Client: The target is an HPr-rel-A system PqqD family peptide chaperone from Roseateles. Its site is a patch of helices and loops with both acidic and hydrophobic side chains, and the binder is a nanobody.

Target sequence: MVPLDDGSGGLSRWFSLRPKRLIWKSYDDGCVFFDLDSAETRLVSPLGHFLLEHLSRHLGGLLGADLVLRVHEEEPEVPMPECQAEVREALEALLAAGLLTSEPCAS

Starting nanobody: QVQLVESGGGLVQAGGSLRLSCAASGIIFSSYIVAWYRQDPGKQRALVARITSFLRIRYDDSVKGRFTISRDNAKNTVHLQMNSLKPEDTAVYYCNARLPRENEEYWGQGTQVTVSS

Predicted starting complex, target first:
Amino acid sequence: MVPLDDGSGGLSRWFSLRPKRLIWKSYDDGCVFFDLDSAETRLVSPLGHFLLEHLSRHLGGLLGADLVLRVHEEEPEVPMPECQAEVREALEALLAAGLLTSEPCAS
Amino acid sequence: QVQLVESGGGLVQAGGSLRLSCAASGIIFSSYIVAWYRQDPGKQRALVARITSFLRIRYDDSVKGRFTISRDNAKNTVHLQMNSLKPEDTAVYYCNARLPRENEEYWGQGTQVTVSS
């Protein structure tokens, strides 16, 4: 698995939802999903769940940079490099869970 | 119409506790940044606690360890648990909900908290 650290922190990659048959249960400190096809259960962080919800409203996907900006808008006191690292980590977890697809920007 | 309604304020002795609640109608709190502000006479409103839509929390330094903000999305409410209250905590407390990208911001009417010696 190739890491997303391509010098931009994944900012120039597109991310979109991968179709999955999931059952979700939300808790105060995160979310759990059950994958109906694989029978797998996984924990998703609150940030991961937020990113999934945001992507669900953007059918064509979003750039990693746009996802970072959206998160940073809610906590502008957090330095941008820290925000970028947190979002990259969350996106990597979602990719590993099979919930997203990612494409490099062709330009 | 959007309404934010605070409750739970009142008079309490120093060292006591209060729990403020903010119930929303017309919006879904889970999509908003929600905060509690306080206002002293003649001063601007000051942030007390904020919770983001992904549950990240920030407190003013003066209340850390004593106050706890929490969100109950099923009931569309946000709470501020206020413990170890001091006379300096006396103020009007306001609930605030914000979507910065949409330039949306809503305020409650405020609830008075009075802490006596």
């Amino acid at each position: 698995m190739v890491p997303l650290d391509d010098g931009s922190g994944g900012l120039s990659r597109w991310f979109s939802l991968r179709p999955k048959r999931l059952i979700w249960k939300s808790y105060d400190d995160g979310c759990v999903f059950f994958d109906l096809d694989s029978a797998e259960t996984r924990l998703v962080s609150p940030l991961g769940h937020f990113l999934l919800e945001h992507l669900s409203r953007h059918l064509g996907g979003l750039l990693g940079a746009d996802l970072v900006l959206r998160v940073h808008e809610e906590e502008p006191e957090v330095p941008m490099p820290e925000c970028q690292a947190e979002v990259r980590e969350a996106l990597e977890a979602l990719l590993a869970a099979g919930l997203l697809t990612s494409e490099p920007c062709a330009s | 119409q959007v309404q934010l309604v605070e409750s739970g304020g009142g008079l309490v002795q120093a060292g006591g506790s209060l729990r403020l609640s903010c119930a929303a109608s017309g919006i879904i709190f889970s999509s908003y940044i929600v905060a509690w502000y306080r206002q002293d006479p003649g001063k601007q409103r000051a942030l007390v606690a904020r919770i983001t839509s992904f549950l990240r929390i920030r407190y003013d330094d003066s209340v850390k360890g004593r106050f706890t903000i929490s969100r109950d999305n099923a009931k569309n409410t946000v709470h501020l648990q206020m413990n170890s209250l001091k006379p300096e905590d006396t103020a009007v407390y306001y609930c605030n909900a914000r979507l910065p990208r949409e330039n949306e911001e809503y305020w409650g009417q405020g609830t008075q908290v009075t802490v006596s010696s």

How should I read the results?

Consultant: Every structure and outcome here is a computed prediction, untested by experiment. Each design is compared with the parent sequence, meaning the best one so far. Numbering runs sequentially along each chain and follows no antibody scheme.

Client: What does R56S do, in the nanobody's CDR2?

Consultant: Predicted affinity is much lower. Arg56 lies against target Glu75 and forms salt bridges with both Glu75 and Glu86. Serine has neither the charge nor the reach for this, which probably explains why the design has no reliable bound arrangement.

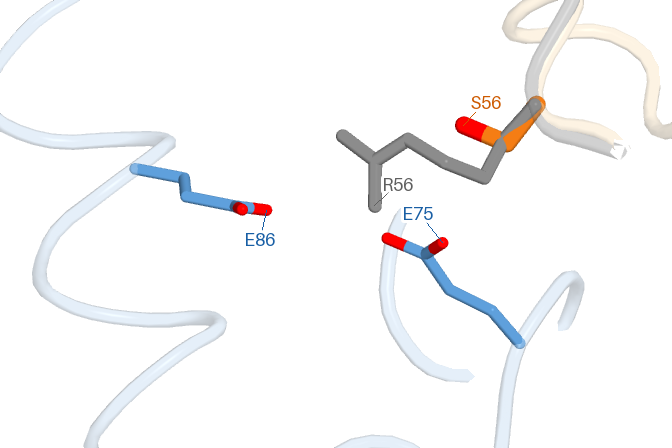
R56S is overlaid on the parent pose near Glu75 and Glu86, with the old side chain gray, the new one orange and target residues blue. The close-ups each come from a single predicted structure, whose polar contacts are dashed; the text counts only contacts that most of the models share.

Client: And I33F, in CDR1?

Consultant: Computed binding goes down sharply. Ile33 rests against target Glu74, whereas with phenylalanine the nanobody's placement is uncertain. The ring may be too bulky for that space.

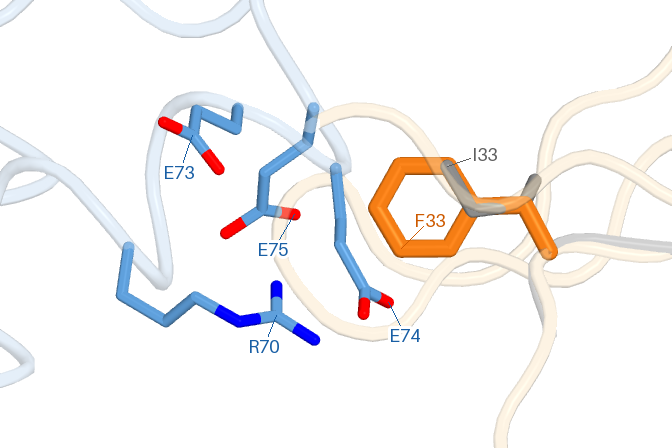
I33F is overlaid on the parent pose near target Arg70, Glu73, Glu74 and Glu75.

Client: How does R58Q fare, in CDR2?

Consultant: It lowers predicted affinity. Arg58 touches target Glu77 and pairs with its charge. Glutamine is polar but neutral, so losing that attraction may be why no clear pose emerges.

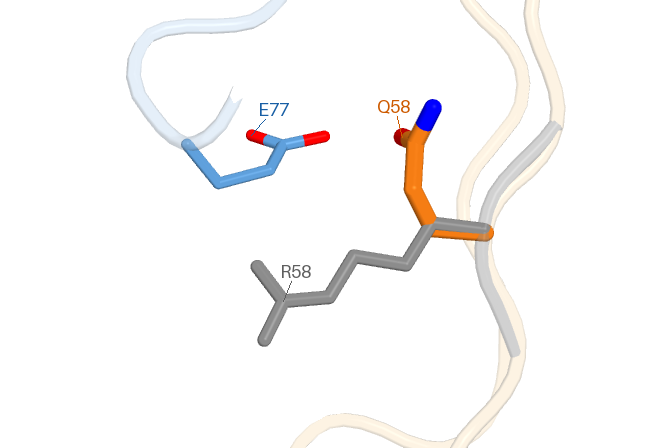
R58Q is overlaid on the parent pose beside target Glu77.

Client: What about S53W, in the same loop?

Consultant: Predicted affinity is far lower. Ser53 sits against target Phe50 and makes hydrogen bonds to Glu74, including through the backbone. Tryptophan removes the hydroxyl and adds a large ring that probably crowds this spot, though its own contacts are unresolved.

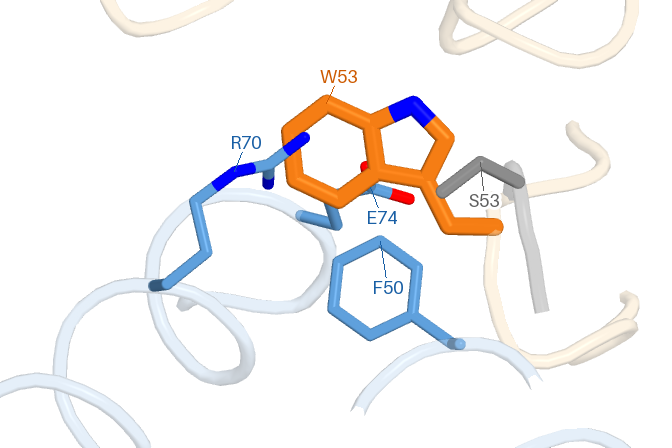
S53W is overlaid on the parent pose near target Phe50, Arg70 and Glu74.

Client: What happens with R58Y?

Consultant: Computed binding goes down. Tyrosine can donate a hydrogen bond but cannot reproduce arginine's salt bridge to target Glu77, and the docking becomes uncertain. As with glutamine, the missing charge is a likely cause.

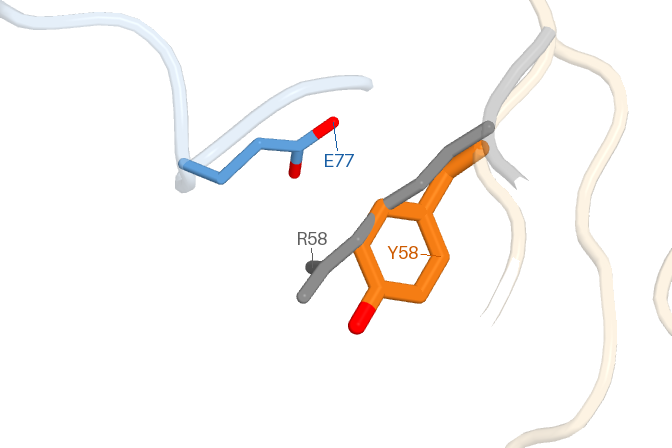
R58Y is shown beside target Glu77.

Client: And L55G, also in CDR2?

Consultant: Predicted affinity is about the same, and the parent sequence is kept. Leu55 leans on target Pro46, while glycine makes no lasting contact. That hydrophobic touch seems to contribute little, or glycine's flexibility may offset its loss.

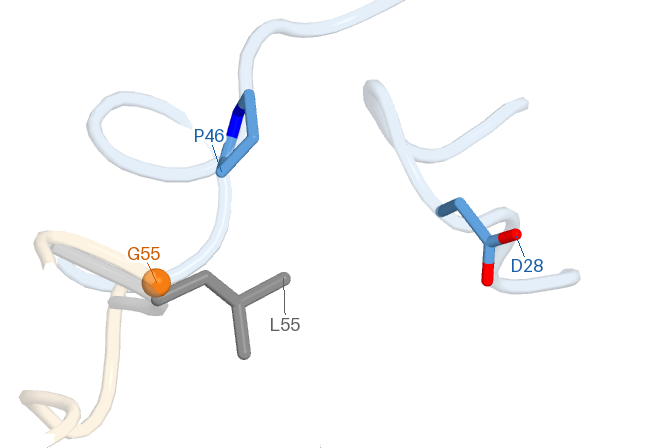
L55G is shown near target Asp28 and Pro46.

Client: What does R58F give?

Consultant: A large drop in computed binding. The salt bridge to target Glu77 is gone, and no dependable pose remains. Phenylalanine offers a carboxylate no conventional hydrogen bond either, perhaps explaining why it costs more than glutamine or tyrosine.

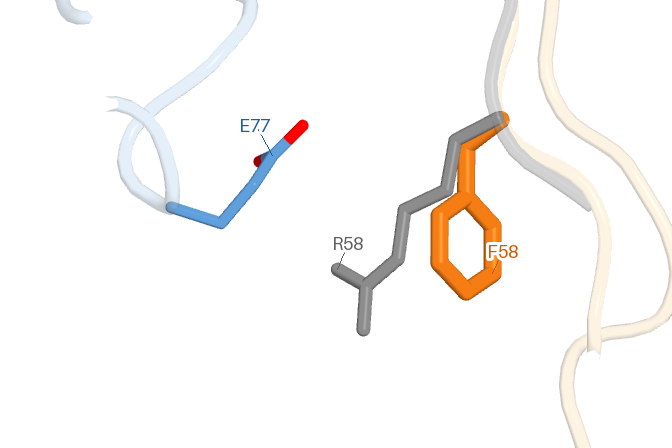
R58F is overlaid on the parent pose beside target Glu77.

Client: How about R50H, at the start of CDR2?

Consultant: Predicted affinity is much lower. Arg50 also forms a salt bridge with target Glu77. Histidine is shorter and mostly uncharged at neutral pH, so it probably cannot hold that pairing, and the complex is poorly defined.

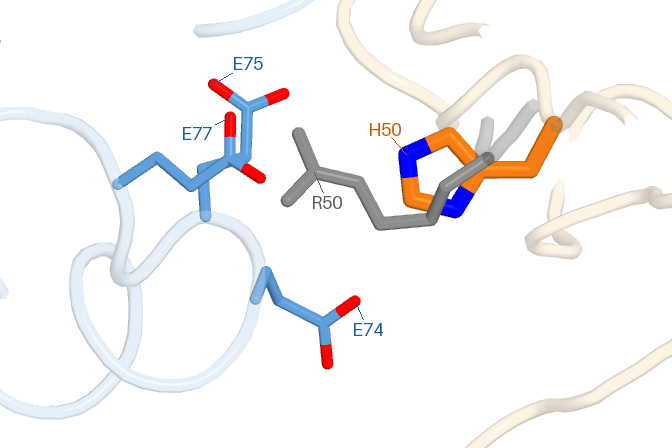
R50H is shown with target Glu74, Glu75 and Glu77.

Client: What comes of R56N?

Consultant: Computed binding falls steeply. Asparagine's short, neutral amide seems a poor substitute for an arginine that spans target Glu75 and Glu86. The design has no trustworthy pose from which to read new contacts.

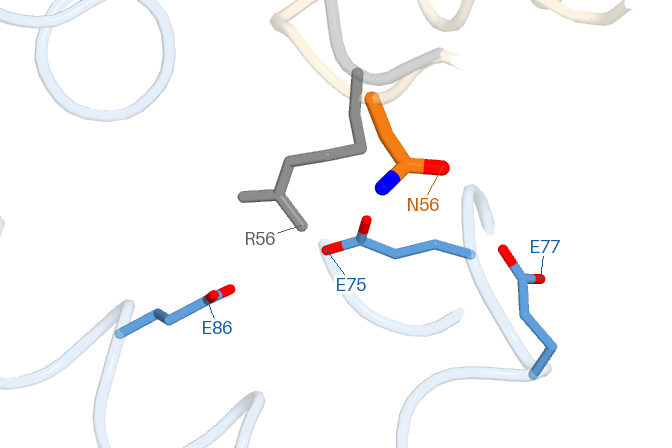
R56N is overlaid on the parent pose near target Glu75, Glu77 and Glu86.

Client: And R56Y?

Consultant: This gives far lower predicted affinity too. Tyrosine is large but cannot form the salt bridges to target Glu75 and Glu86, and placement is again uncertain. Together with serine and asparagine, it suggests that the position needs positive charge.

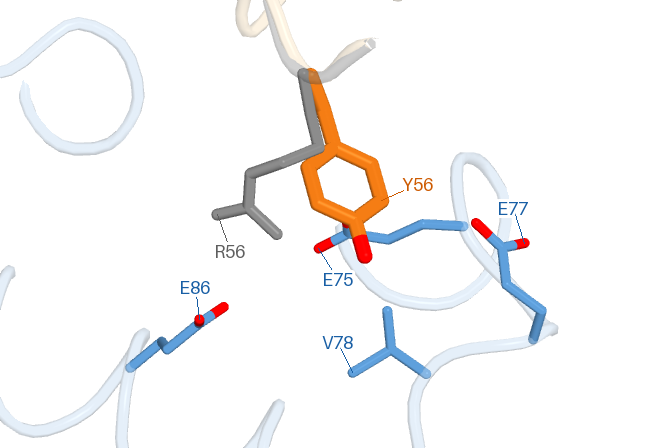
R56Y is overlaid on the parent pose near target Glu75, Glu77, Val78 and Glu86.

Client: What is the effect of L55K?

Consultant: Predicted affinity is lower. Leucine's contact with target Pro46 gives way to an unsettled pose. Since glycine is tolerated, lost packing alone is an unlikely explanation. Lysine may instead pay a price for bringing a charge next to a nonpolar surface.

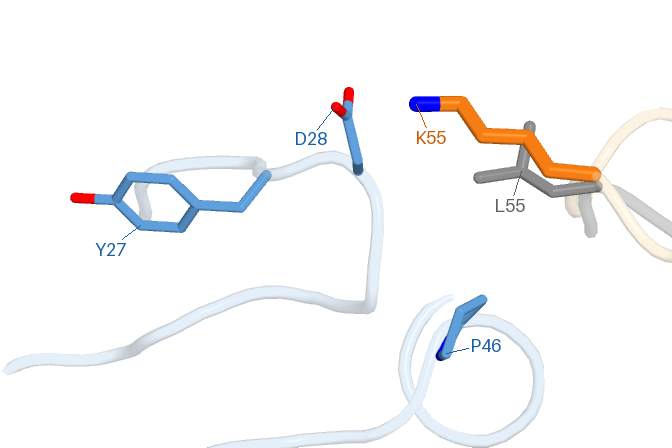
L55K is shown near target Tyr27, Asp28 and Pro46.

Client: What about F54V, next door?

Consultant: Computed binding goes down a long way. Phe54 nestles among target Leu47, Phe50 and Val71 and also touches Glu74 and Glu75. Valine is hydrophobic but probably too small to fill that space, and the design finds no convincing fit.

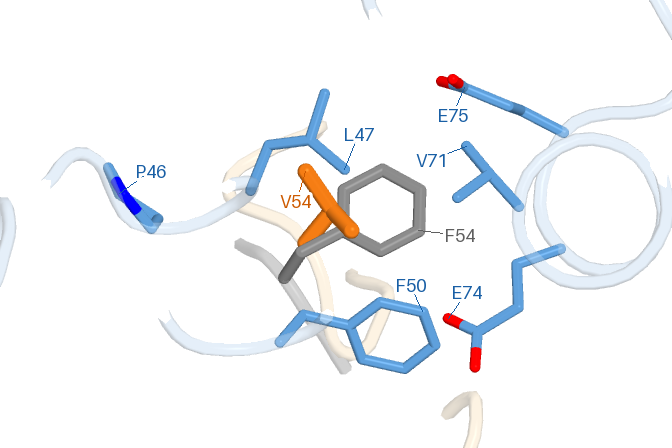
F54V is overlaid on the parent pose among target Pro46, Leu47, Phe50, Val71, Glu74 and Glu75.

Client: How does S53V turn out?

Consultant: Its predicted affinity is much lower. Valine has no hydroxyl to offer target Glu74, and its position near target Phe50 is uncertain. It is far smaller than tryptophan yet also costly, suggesting that serine's hydrogen bonding matters as well as its size.

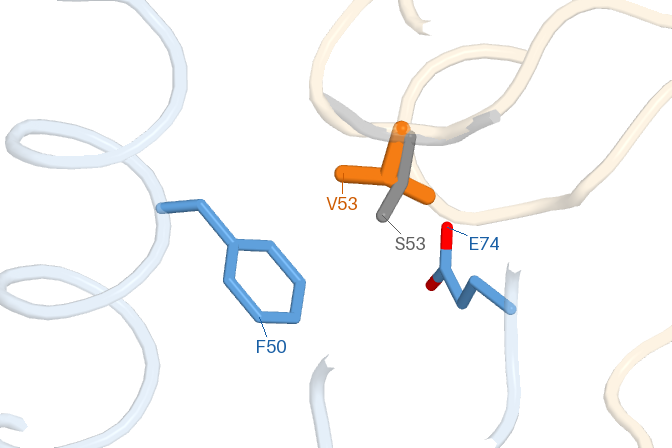
S53V is overlaid on the parent pose near target Phe50 and Glu74.

Client: And R101H, in CDR3?

Consultant: Computed binding goes up sharply, and this design becomes the parent sequence. Arg101 lies against target Glu73 in a salt bridge. His101 instead touches target Arg70 and hydrogen-bonds to it, while the nanobody's Pro100 gains contact with Glu73. A compact, mostly neutral ring may avoid repulsion from Arg70 and let the loop settle closer, outweighing the lost bridge.

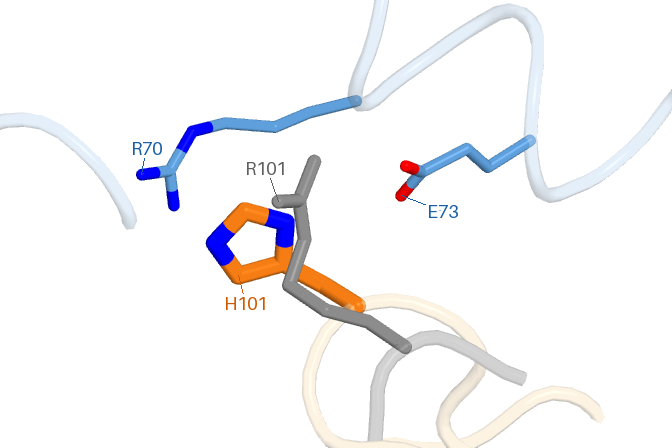
R101H is shown with target Arg70 and Glu73.

Client: What does I33V do on that background?

Consultant: Predicted affinity is higher, so I33V joins R101H in the parent sequence. Val33 keeps isoleucine's contact with target Glu74, and the nanobody's Pro100 now reaches Glu74 too. Trimming one carbon may allow a closer approach, which fits the poor result with bulky phenylalanine.

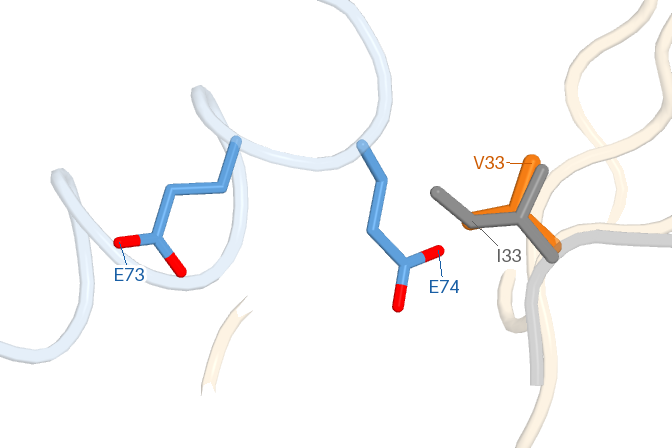
I33V is shown with target Glu73 and Glu74.

Client: How about T52K, in CDR2?

Consultant: Computed binding drops heavily, and the change is not kept. Thr52 sits against target Glu74, but with lysine the bound arrangement is unclear. Despite the nearby acids, there may be no room for so long a side chain.

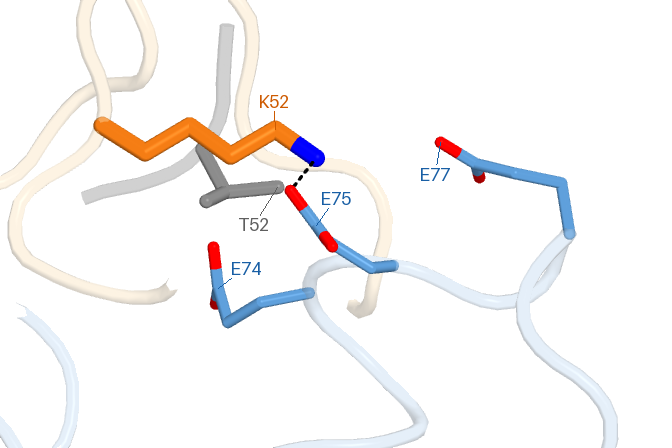
T52K is shown near target Glu74, Glu75 and Glu77.

Client: And P100R, in CDR3?

Consultant: Predicted affinity is far lower, so proline stays. Pro100 lies against target Glu73 and Glu74, whereas arginine touches target Pro76 and forms no salt bridge. Proline's rigid ring probably supplies both a close fit and a useful loop shape.

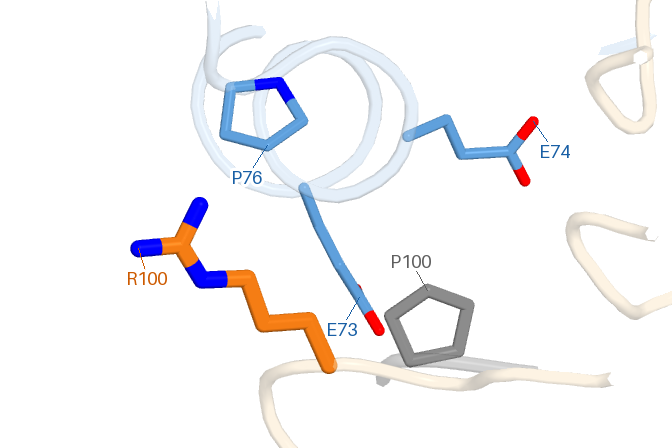
P100R is shown with target Glu73, Glu74 and Pro76.

Client: Which design is best overall?

Consultant: The one carrying I33V and R101H. Its predicted affinity is much higher than the starting nanobody's, and its interface is modelled with confidence.

Its sequence is: QVQLVESGGGLVQAGGSLRLSCAASGIIFSSYVVAWYRQDPGKQRALVARITSFLRIRYDDSVKGRFTISRDNAKNTVHLQMNSLKPEDTAVYYCNARLPHENEEYWGQGTQVTVSS

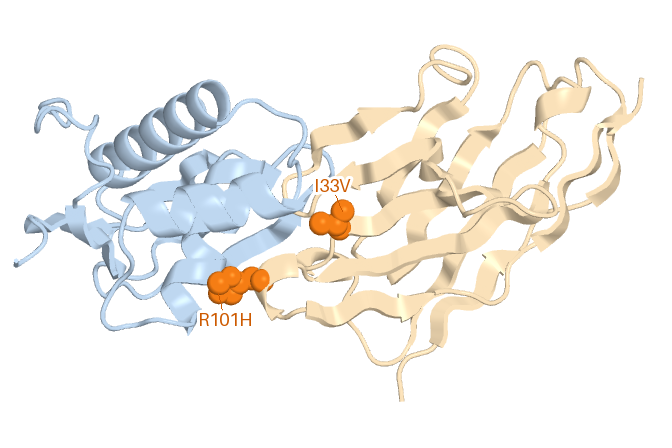
The final complex shows the target in pale blue and the nanobody in pale orange, with Val33 and His101 as orange spheres.

Client: What does this target want from a binder?

Consultant: The predictions favor an interface built around CDR2. It pairs a large aromatic at 54 with target Leu47, Phe50 and Val71, and places a small hydrogen-bonding serine at 53 and a compact threonine at 52 against target Glu74. Arginines are preferred at 50 and 58, facing target Glu77, and at 56, bridging target Glu75 and Glu86. In the final model Arg58 touches Glu77 without a salt bridge, so its exact role is less certain.

Outside that loop, they favor a small branched valine at 33, proline at 100, and histidine at 101 beside target Arg70. Position 55 accepts leucine or glycine. They disfavor removing the CDR2 arginines, shrinking Phe54, or adding bulk at 33 or 53. Positive charge also needs careful placement on this acidic site, since lysine at 52 or 55 and arginine at 100 all lower predicted affinity.